# A minibinder for a sigma factor-like protein from Gemmiger

This site asks a binder to cover bulky aromatic rings and a proline-rich loop while accommodating the charges and backbone groups between them. Burying nonpolar surface is generally favorable, but a polar group taken out of water needs a new partner. The target is a sigma factor-like helix-turn-helix DNA-binding protein from Gemmiger, possibly a single domain of it.

Target sequence: MDRTQREQTEEKIQWLSRYRKALRRQQLLAMDLEQARGMVLCHAPAVDGMPRASGHSDRTGRAAERLMRAETRCAAAAADTHRIRSEVQWSISTVFDPTQRELLRRRYLLGQTLTEISEQMHLEYRWVRRLHRKAVLRAVTELPPAS

Starting binder, 91 residues: DPETLRLTQELELEQEVGGRVVRRVEATVRLRVPRANRRFARRLLRFFEAAQEAARSPDSFEYVLDSLRAAAEFFAGRPGIDLEIDFRELQ

Structures and outcomes alike are computed, so every statement about binding is a prediction from a modeled interface.

At the start, two binder helices face the site. Binder Phe47, Ala51, Ala54, Val64 and Ser67 surround target Phe96, while binder Leu44, Phe74 and Phe75 cover target Trp90. Binder Phe40 lies along the target's C-terminal loop, and binder Arg43 and Asp66 form salt bridges with target Glu142 and Arg101, respectively. Each candidate makes substitutions in the current lead, initially this starting binder, and is compared with it.

## The flanks of the aromatic patch

The first candidate combines Phe40 to Arg with Tyr63 to Phe and ranks far lower. In the current lead, Phe40 touches target Glu142, Leu143 and Pro144, and Tyr63 meets target Pro98 and Arg101. The candidate cannot be placed reliably, so its contacts are unknown. Putting a charge against leucine and proline may be costly, but neither substitution is isolated.

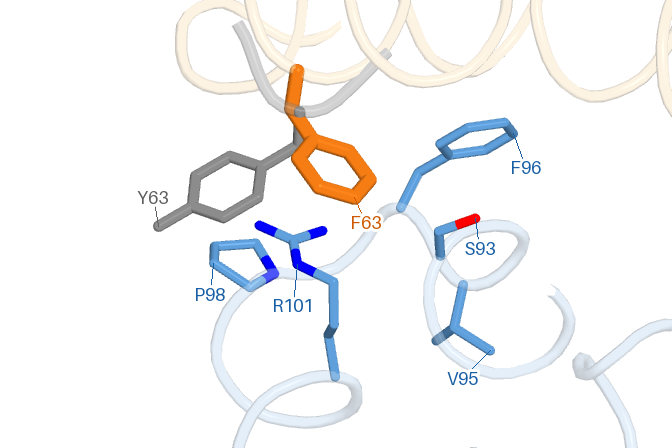
Tyr63 to Phe near target Pro98 and Arg101, with the old side chain gray, the new one orange and target residues blue. The close-ups each come from a single predicted structure, whose polar contacts are dashed; the discussion ignores those that don't recur across predictions.

Arg43 to Tyr with Ala54 to Asn scores about level with the current lead. Position 43 exchanges its salt bridge to target Glu142 for contact with target Val140 and Thr141, and Asn54 still touches target Phe96. Binder Arg39 now pairs with target Glu11 and Glu142, which may compensate. Neither substitution is kept.

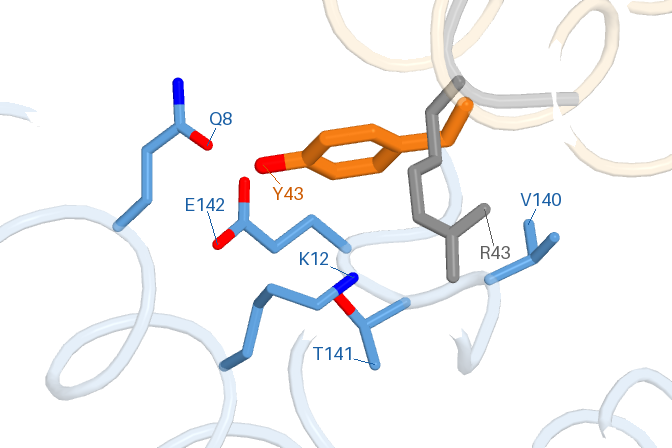
Arg43 to Tyr near target Val140, Thr141 and Glu142, with the old binder laid onto the new pose.

Ser60 to Gln, in helix 2, is predicted to bind better and becomes the current lead. Serine only grazes target Phe96, whereas the longer glutamine hydrogen-bonds to its backbone. Loops often leave backbone groups available, so the added reach plausibly explains the gain. Binder Arg43 also trades its salt bridge for a hydrogen bond to the backbone of target Thr141.

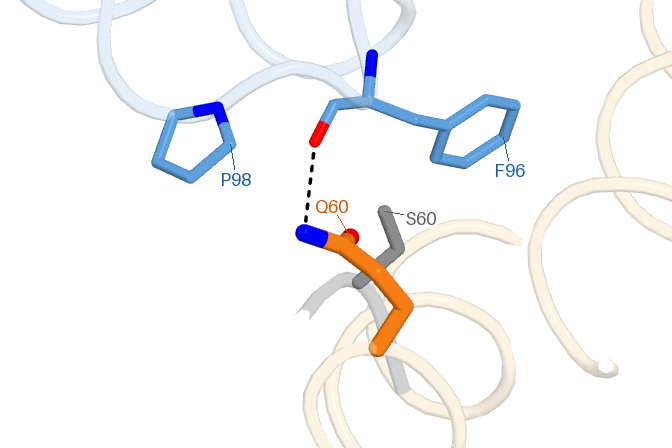
Ser60 to Gln beside target Phe96 and Pro98.

## Around target Trp90 and the C-terminal loop

With Tyr63 to Trp and Phe74 to Trp together, the candidate scores far below the current lead. There, Tyr63 hydrogen-bonds to the backbone of target Ser93, and Phe74 nestles among target Ser86, Glu87, Trp90 and Leu143. No dependable arrangement emerges for the new complex; one or both indoles may be too bulky.

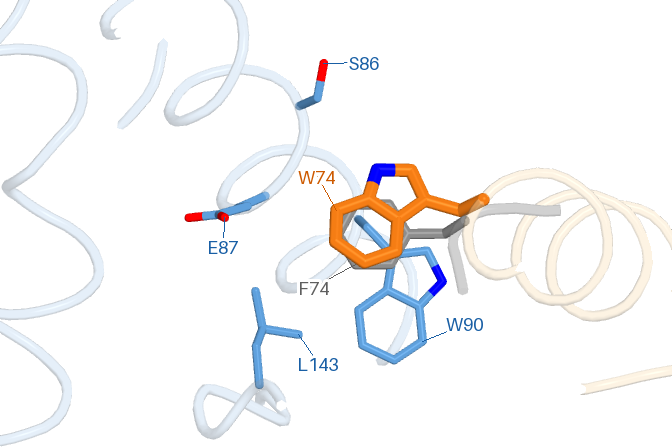
Phe74 to Trp among target Ser86, Glu87, Trp90 and Leu143.

Phe40 to Tyr with Ala70 to Gly ranks lower. The ring at 40 stays on target Leu143 and Pro144 but touches Glu142 in place of Val140. Position 70 hardly reaches target Trp90 in either form. The hydroxyl may shift the ring, or glycine may loosen helix 2.

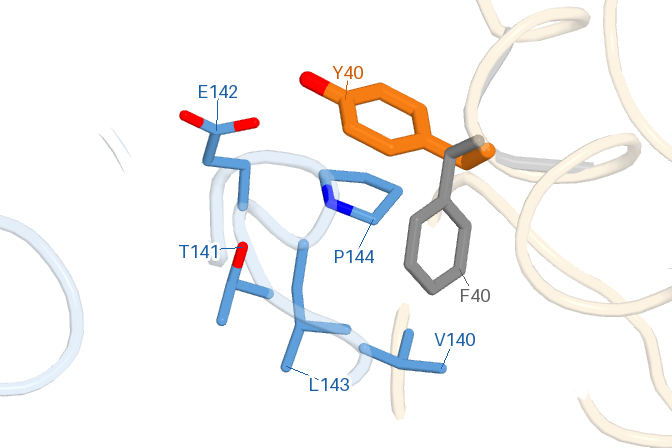
Phe40 to Tyr along the target loop from Val140 to Pro144.

Pairing Arg43 to Lys with Phe47 to Ile gives worse predicted binding. Lys43 forms a salt bridge with target Glu142, replacing arginine's hydrogen bonds to the backbone of target Thr141 and Glu142. Ile47 retains target Thr94, Phe96 and Val140 as neighbors, though a smaller, branched side chain may cover them less well.

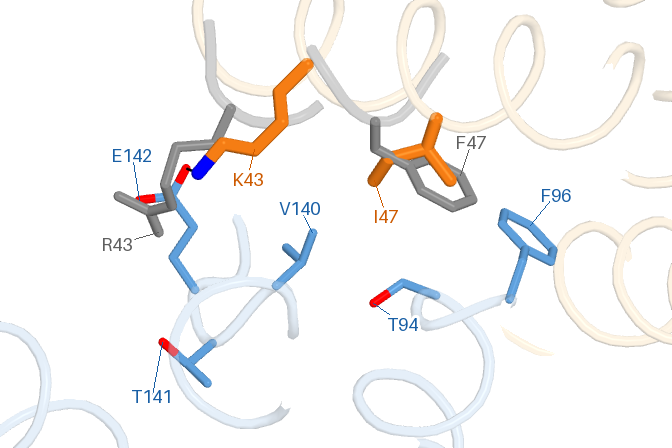
Phe47 to Ile and Arg43 to Lys facing target Thr94, Phe96 and Val140 to Glu142.

Arg43 to Ala plus Leu44 to Pro ranks much lower. Ala43 touches target Glu142 but cannot make arginine's hydrogen bonds, and Pro44 loses leucine's contact with target Trp90. Proline also lacks the amide hydrogen that a helix uses, so distortion of helix 1 could add to these losses.

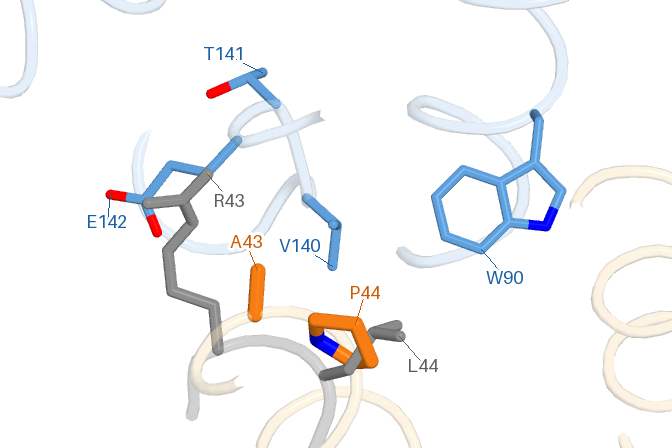
Arg43 to Ala and Leu44 to Pro with target Trp90, Val140, Thr141 and Glu142.

Ala71 to Gln scores below the current lead. Alanine simply rests against target Trp90; glutamine keeps that contact and adds hydrogen bonds to target Trp90 and Ser93. However, binder Phe40 leaves target Val140, and binder Arg43 swaps its backbone bonds for a salt bridge. The larger side chain may displace its neighbors, or its bonds may not repay the cost of leaving water.

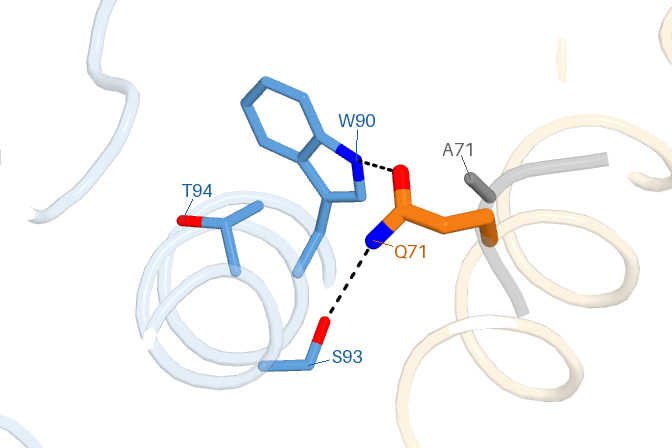
Ala71 to Gln beside target Trp90, Ser93 and Thr94.

## The pockets for target Phe96 and Trp90

Ala54 to Leu is predicted to bind far worse. The alanine methyl in helix 1 sits directly against target Phe96, and with leucine the binder has no trustworthy placement. The likely reading is that this pocket lacks room for a bulky hydrophobe, although the somewhat smaller asparagine is tolerated in an earlier pair.

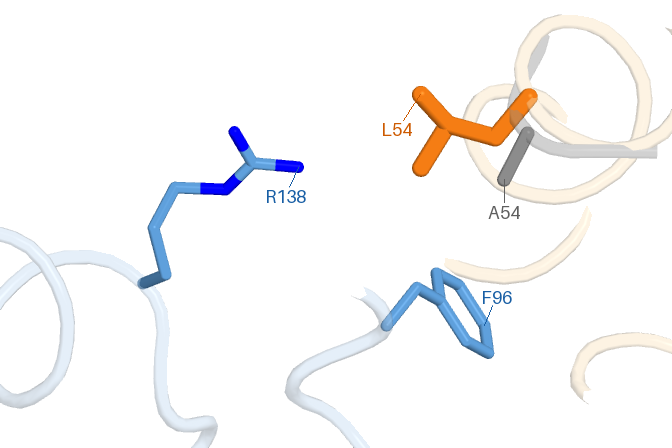
Ala54 to Leu near target Phe96 and Arg138.

Changing Leu44 to Phe lowers the ranking. Both side chains contact target Trp90, and binder Ala50 and Ser67 even gain contact with target Phe96. The contacts do not explain the decline; a rigid ring may simply fit less comfortably.

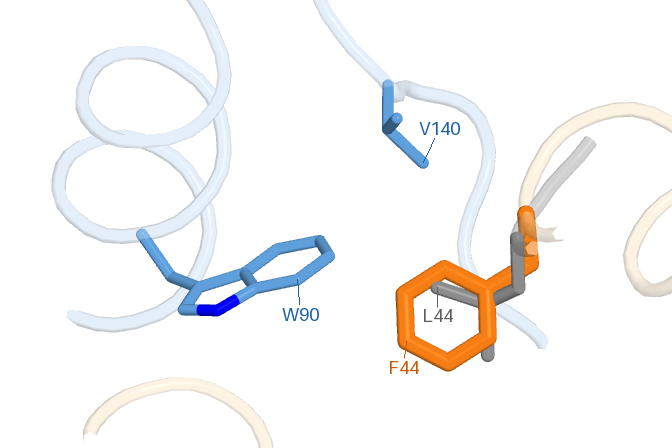
Leu44 to Phe near target Trp90 and Val140.

The candidate carrying Gln60 to Ala ranks lower. The hydrogen bond to the backbone of target Phe96 disappears, and alanine finds no lasting contact. Binder Arg43 also returns to its salt bridge. With both serine and alanine below glutamine, a polar side chain with reach appears useful here.

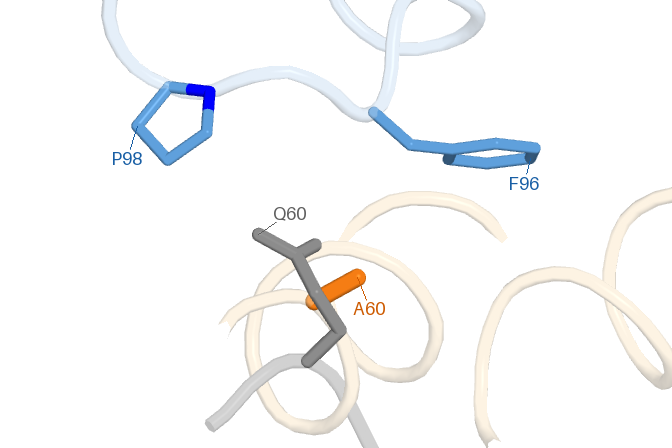
Gln60 to Ala beside target Phe96 and Pro98.

## The rims at target Pro144 and Arg101

Phe40 to Met scores below the current lead. Methionine touches the same target residues as the ring: Val140, Leu143 and Pro144. The partners alone therefore give no explanation, but a flexible chain may offer less flat surface and cost more to hold still.

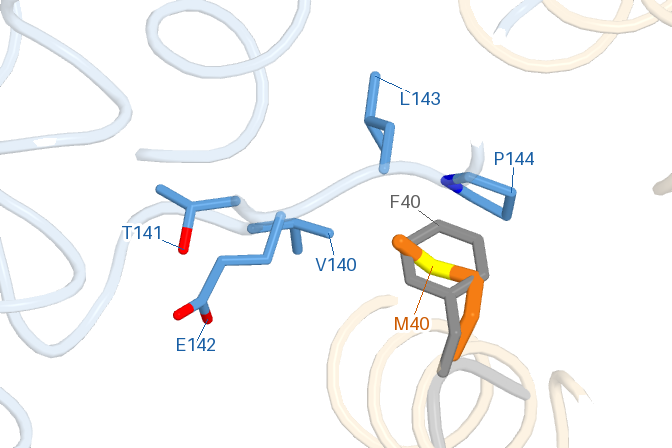
Phe40 to Met against target Val140, Leu143 and Pro144.

Tyr63 to Pro leaves the ranking essentially unchanged and is not kept. Tyrosine's hydrogen bond to target Ser93 goes, but proline still touches target Phe96 and makes a backbone hydrogen bond with target Arg101. Binder Gln60 also settles against target Phe96. These adjustments may offset the missing ring.

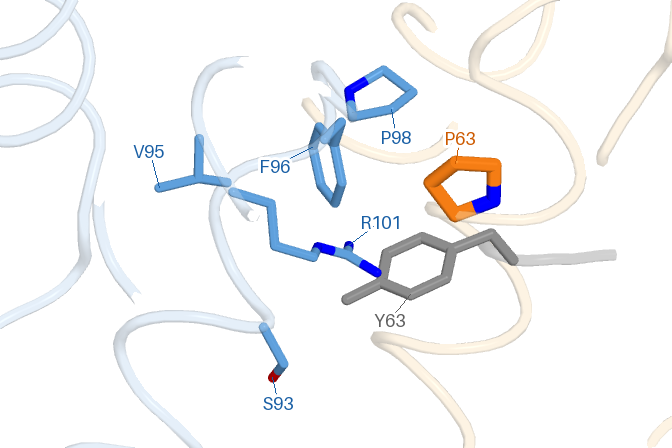
Tyr63 to Pro near target Ser93, Phe96 and Arg101.

Asn37 to Ala together with Phe75 to Ala is predicted to bind worse. Loop position 37 keeps its contact with target Pro144, whereas position 75 in helix 2 no longer reaches target Trp90. Uncovering that indole is the more obvious cost, though the substitutions are not tested separately.

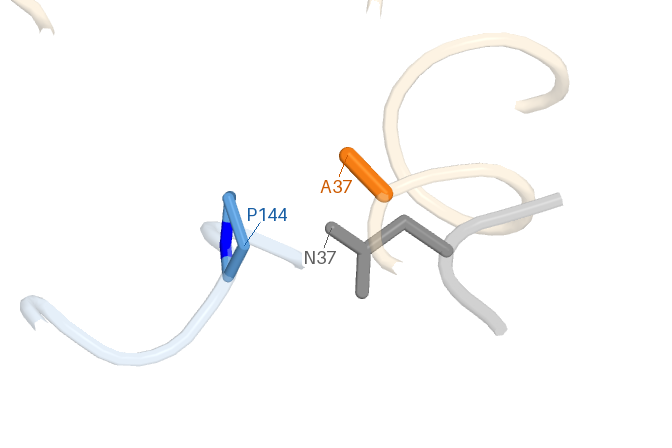
Asn37 to Ala beside target Pro144.

Asp66 to Glu together with Pro79 to Ala ranks higher, and both join Gln60 in the current lead. Position 66 has no persistent target contact just before or after the change. In the binder loop, Ala79 keeps proline's contact with target Ala146 and adds Pro144. Binder Arg43 moves its backbone hydrogen bonding to target Arg138 and leans on Val140, despite nearing the positive charge of target Lys12. A more pliable loop may seat better, but the gain belongs to the pair.

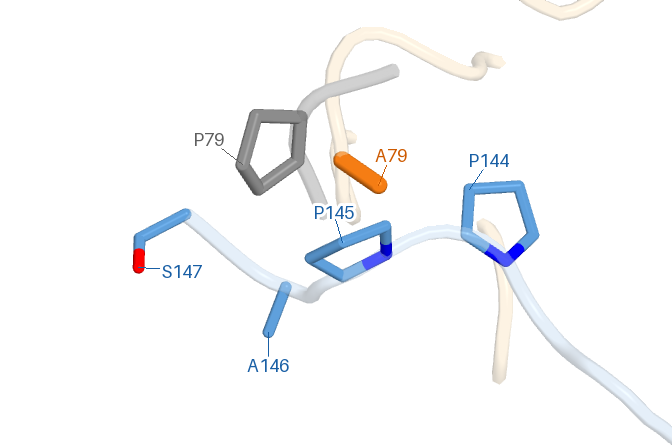
Pro79 to Ala along target Pro144, Pro145, Ala146 and Ser147.

Tyr63 to Phe with Ile81 to Met scores far below this new lead. Without its hydroxyl, residue 63 loses the bond to target Ser93 and shifts from Phe96 toward Pro98, making a backbone hydrogen bond with target Arg101. Met81, like isoleucine, touches target Pro144. Since proline at 63 also gives up the Ser93 bond without penalty, that loss alone is an unconvincing explanation.

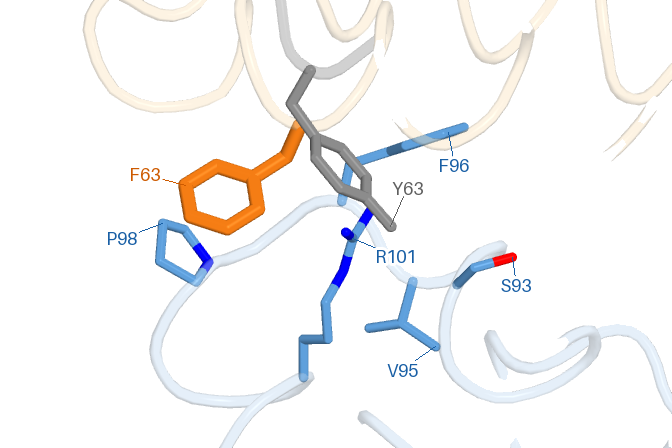
Tyr63 to Phe among target Ser93, Phe96, Pro98 and Arg101.

## The binder's second strand and helical face

Glu26 to Leu, on strand 2, ranks far lower. Neither side chain makes sustained contact with the target, yet binder Phe40 and Arg43 both leave target Val140, and Arg43 loses its bond to target Arg138. No direct contact explains this; the effect may pass through the binder's fold or overall charge.

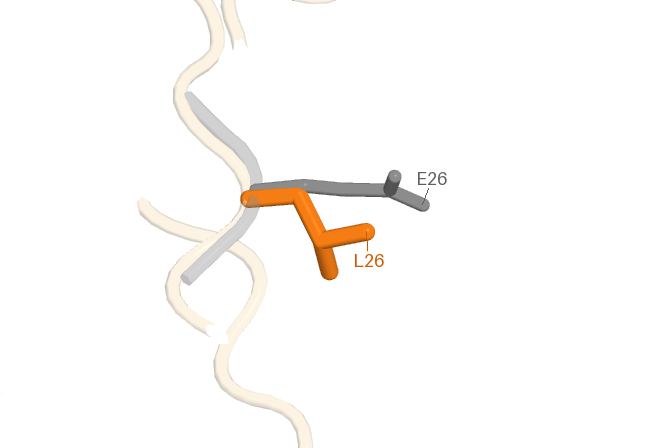
Glu26 to Leu, with the old binder laid onto the new pose and no target residue close enough to draw.

Ala71 to Thr scores on a par with the current lead and is not carried forward. Threonine keeps alanine's contact with target Trp90 and adds a hydrogen bond to it, while binder Asn37 and Phe40 lose target Pro144 and Val140, respectively. As with glutamine, extra hydrogen bonding brings no net gain, though this smaller residue seems easier to accommodate.

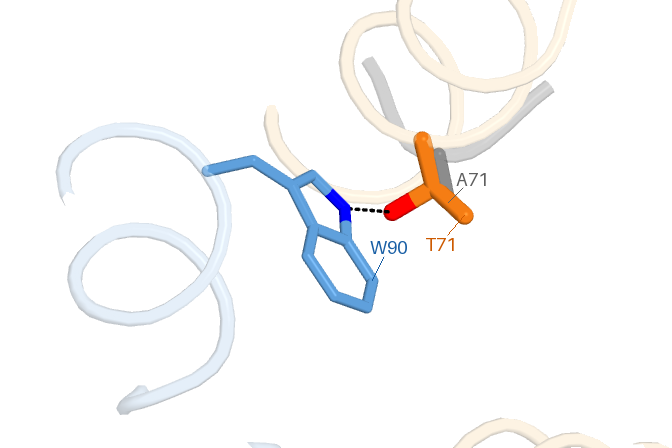
Ala71 to Thr beside target Trp90.

Ala51 to Leu combined with Phe74 to Tyr is predicted to bind much worse. In the current lead, Ala51 abuts target Phe96, and Phe74 meets target Glu87, Trp90 and Leu143. The candidate's placement is too uncertain to read contacts from. Both substitutions add bulk, so crowding at either aromatic pocket is plausible.

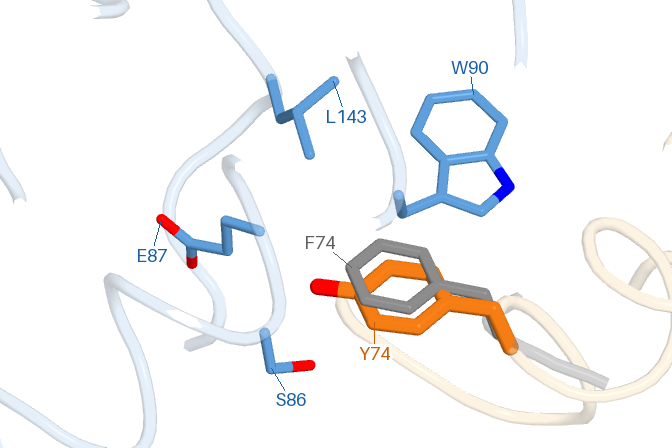
Phe74 to Tyr near target Glu87, Trp90 and Leu143, with the candidate laid onto the earlier design's pose.

## The whole interface

The best design carries Ser60 to Gln, Asp66 to Glu and Pro79 to Ala. It ranks above the start, and its interface is predicted with confidence.

Final sequence: DPETLRLTQELELEQEVGGRVVRRVEATVRLRVPRANRRFARRLLRFFEAAQEAARSPDQFEYVLESLRAAAEFFAGRAGIDLEIDFRELQ

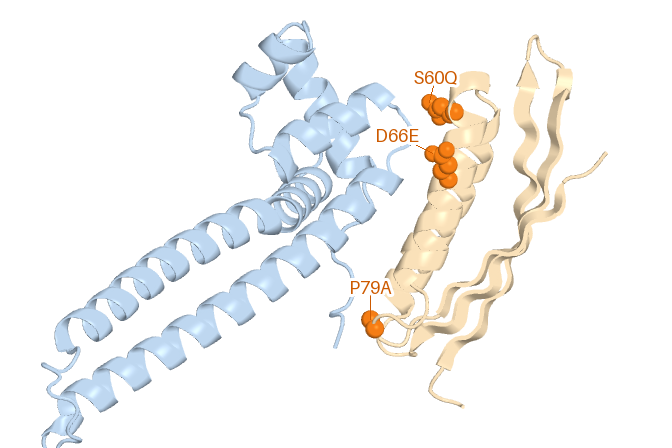
The final complex, with the target pale blue, the binder pale orange and side chains that differ from the start as orange spheres.

The predictions favor a close, largely nonpolar fit around the target's aromatic rings. Target Phe96 is enclosed by binder Phe47, Val64 and the small Ala51 and Ala54. Target Trp90 is covered by binder Leu44, Phe74, Phe75 and a small residue at 71. Along the target's C-terminal loop, phenylalanine is the preferred side chain tried at binder position 40, with binder Asn37, Ala79 and Ile81 gathered around target Pro144.

At the edges, the favored design uses polar side chains that reach the target backbone: binder Tyr63 and Ser67 to target Ser93, and binder Arg43 to target Arg138, although positions 43 and 63 tolerate some alternatives. Binder Arg78 adds a salt bridge to target Glu87. Glutamine is preferred at binder position 60, though in the final model it rests against target Phe96 without its earlier hydrogen bond.

The predictions disfavor leucine at binder position 54, phenylalanine at 44, glutamine at 71 and methionine at 40. Paired substitutions also counsel against enlarging 51 or 74, shrinking 47 or 75, and placing proline at 44. A salt bridge to target Glu142 appears in many lower-ranked candidates, so it is a poor guide to improvement. Residues outside the interface deserve care too: at binder position 26, glutamate is strongly favored over leucine.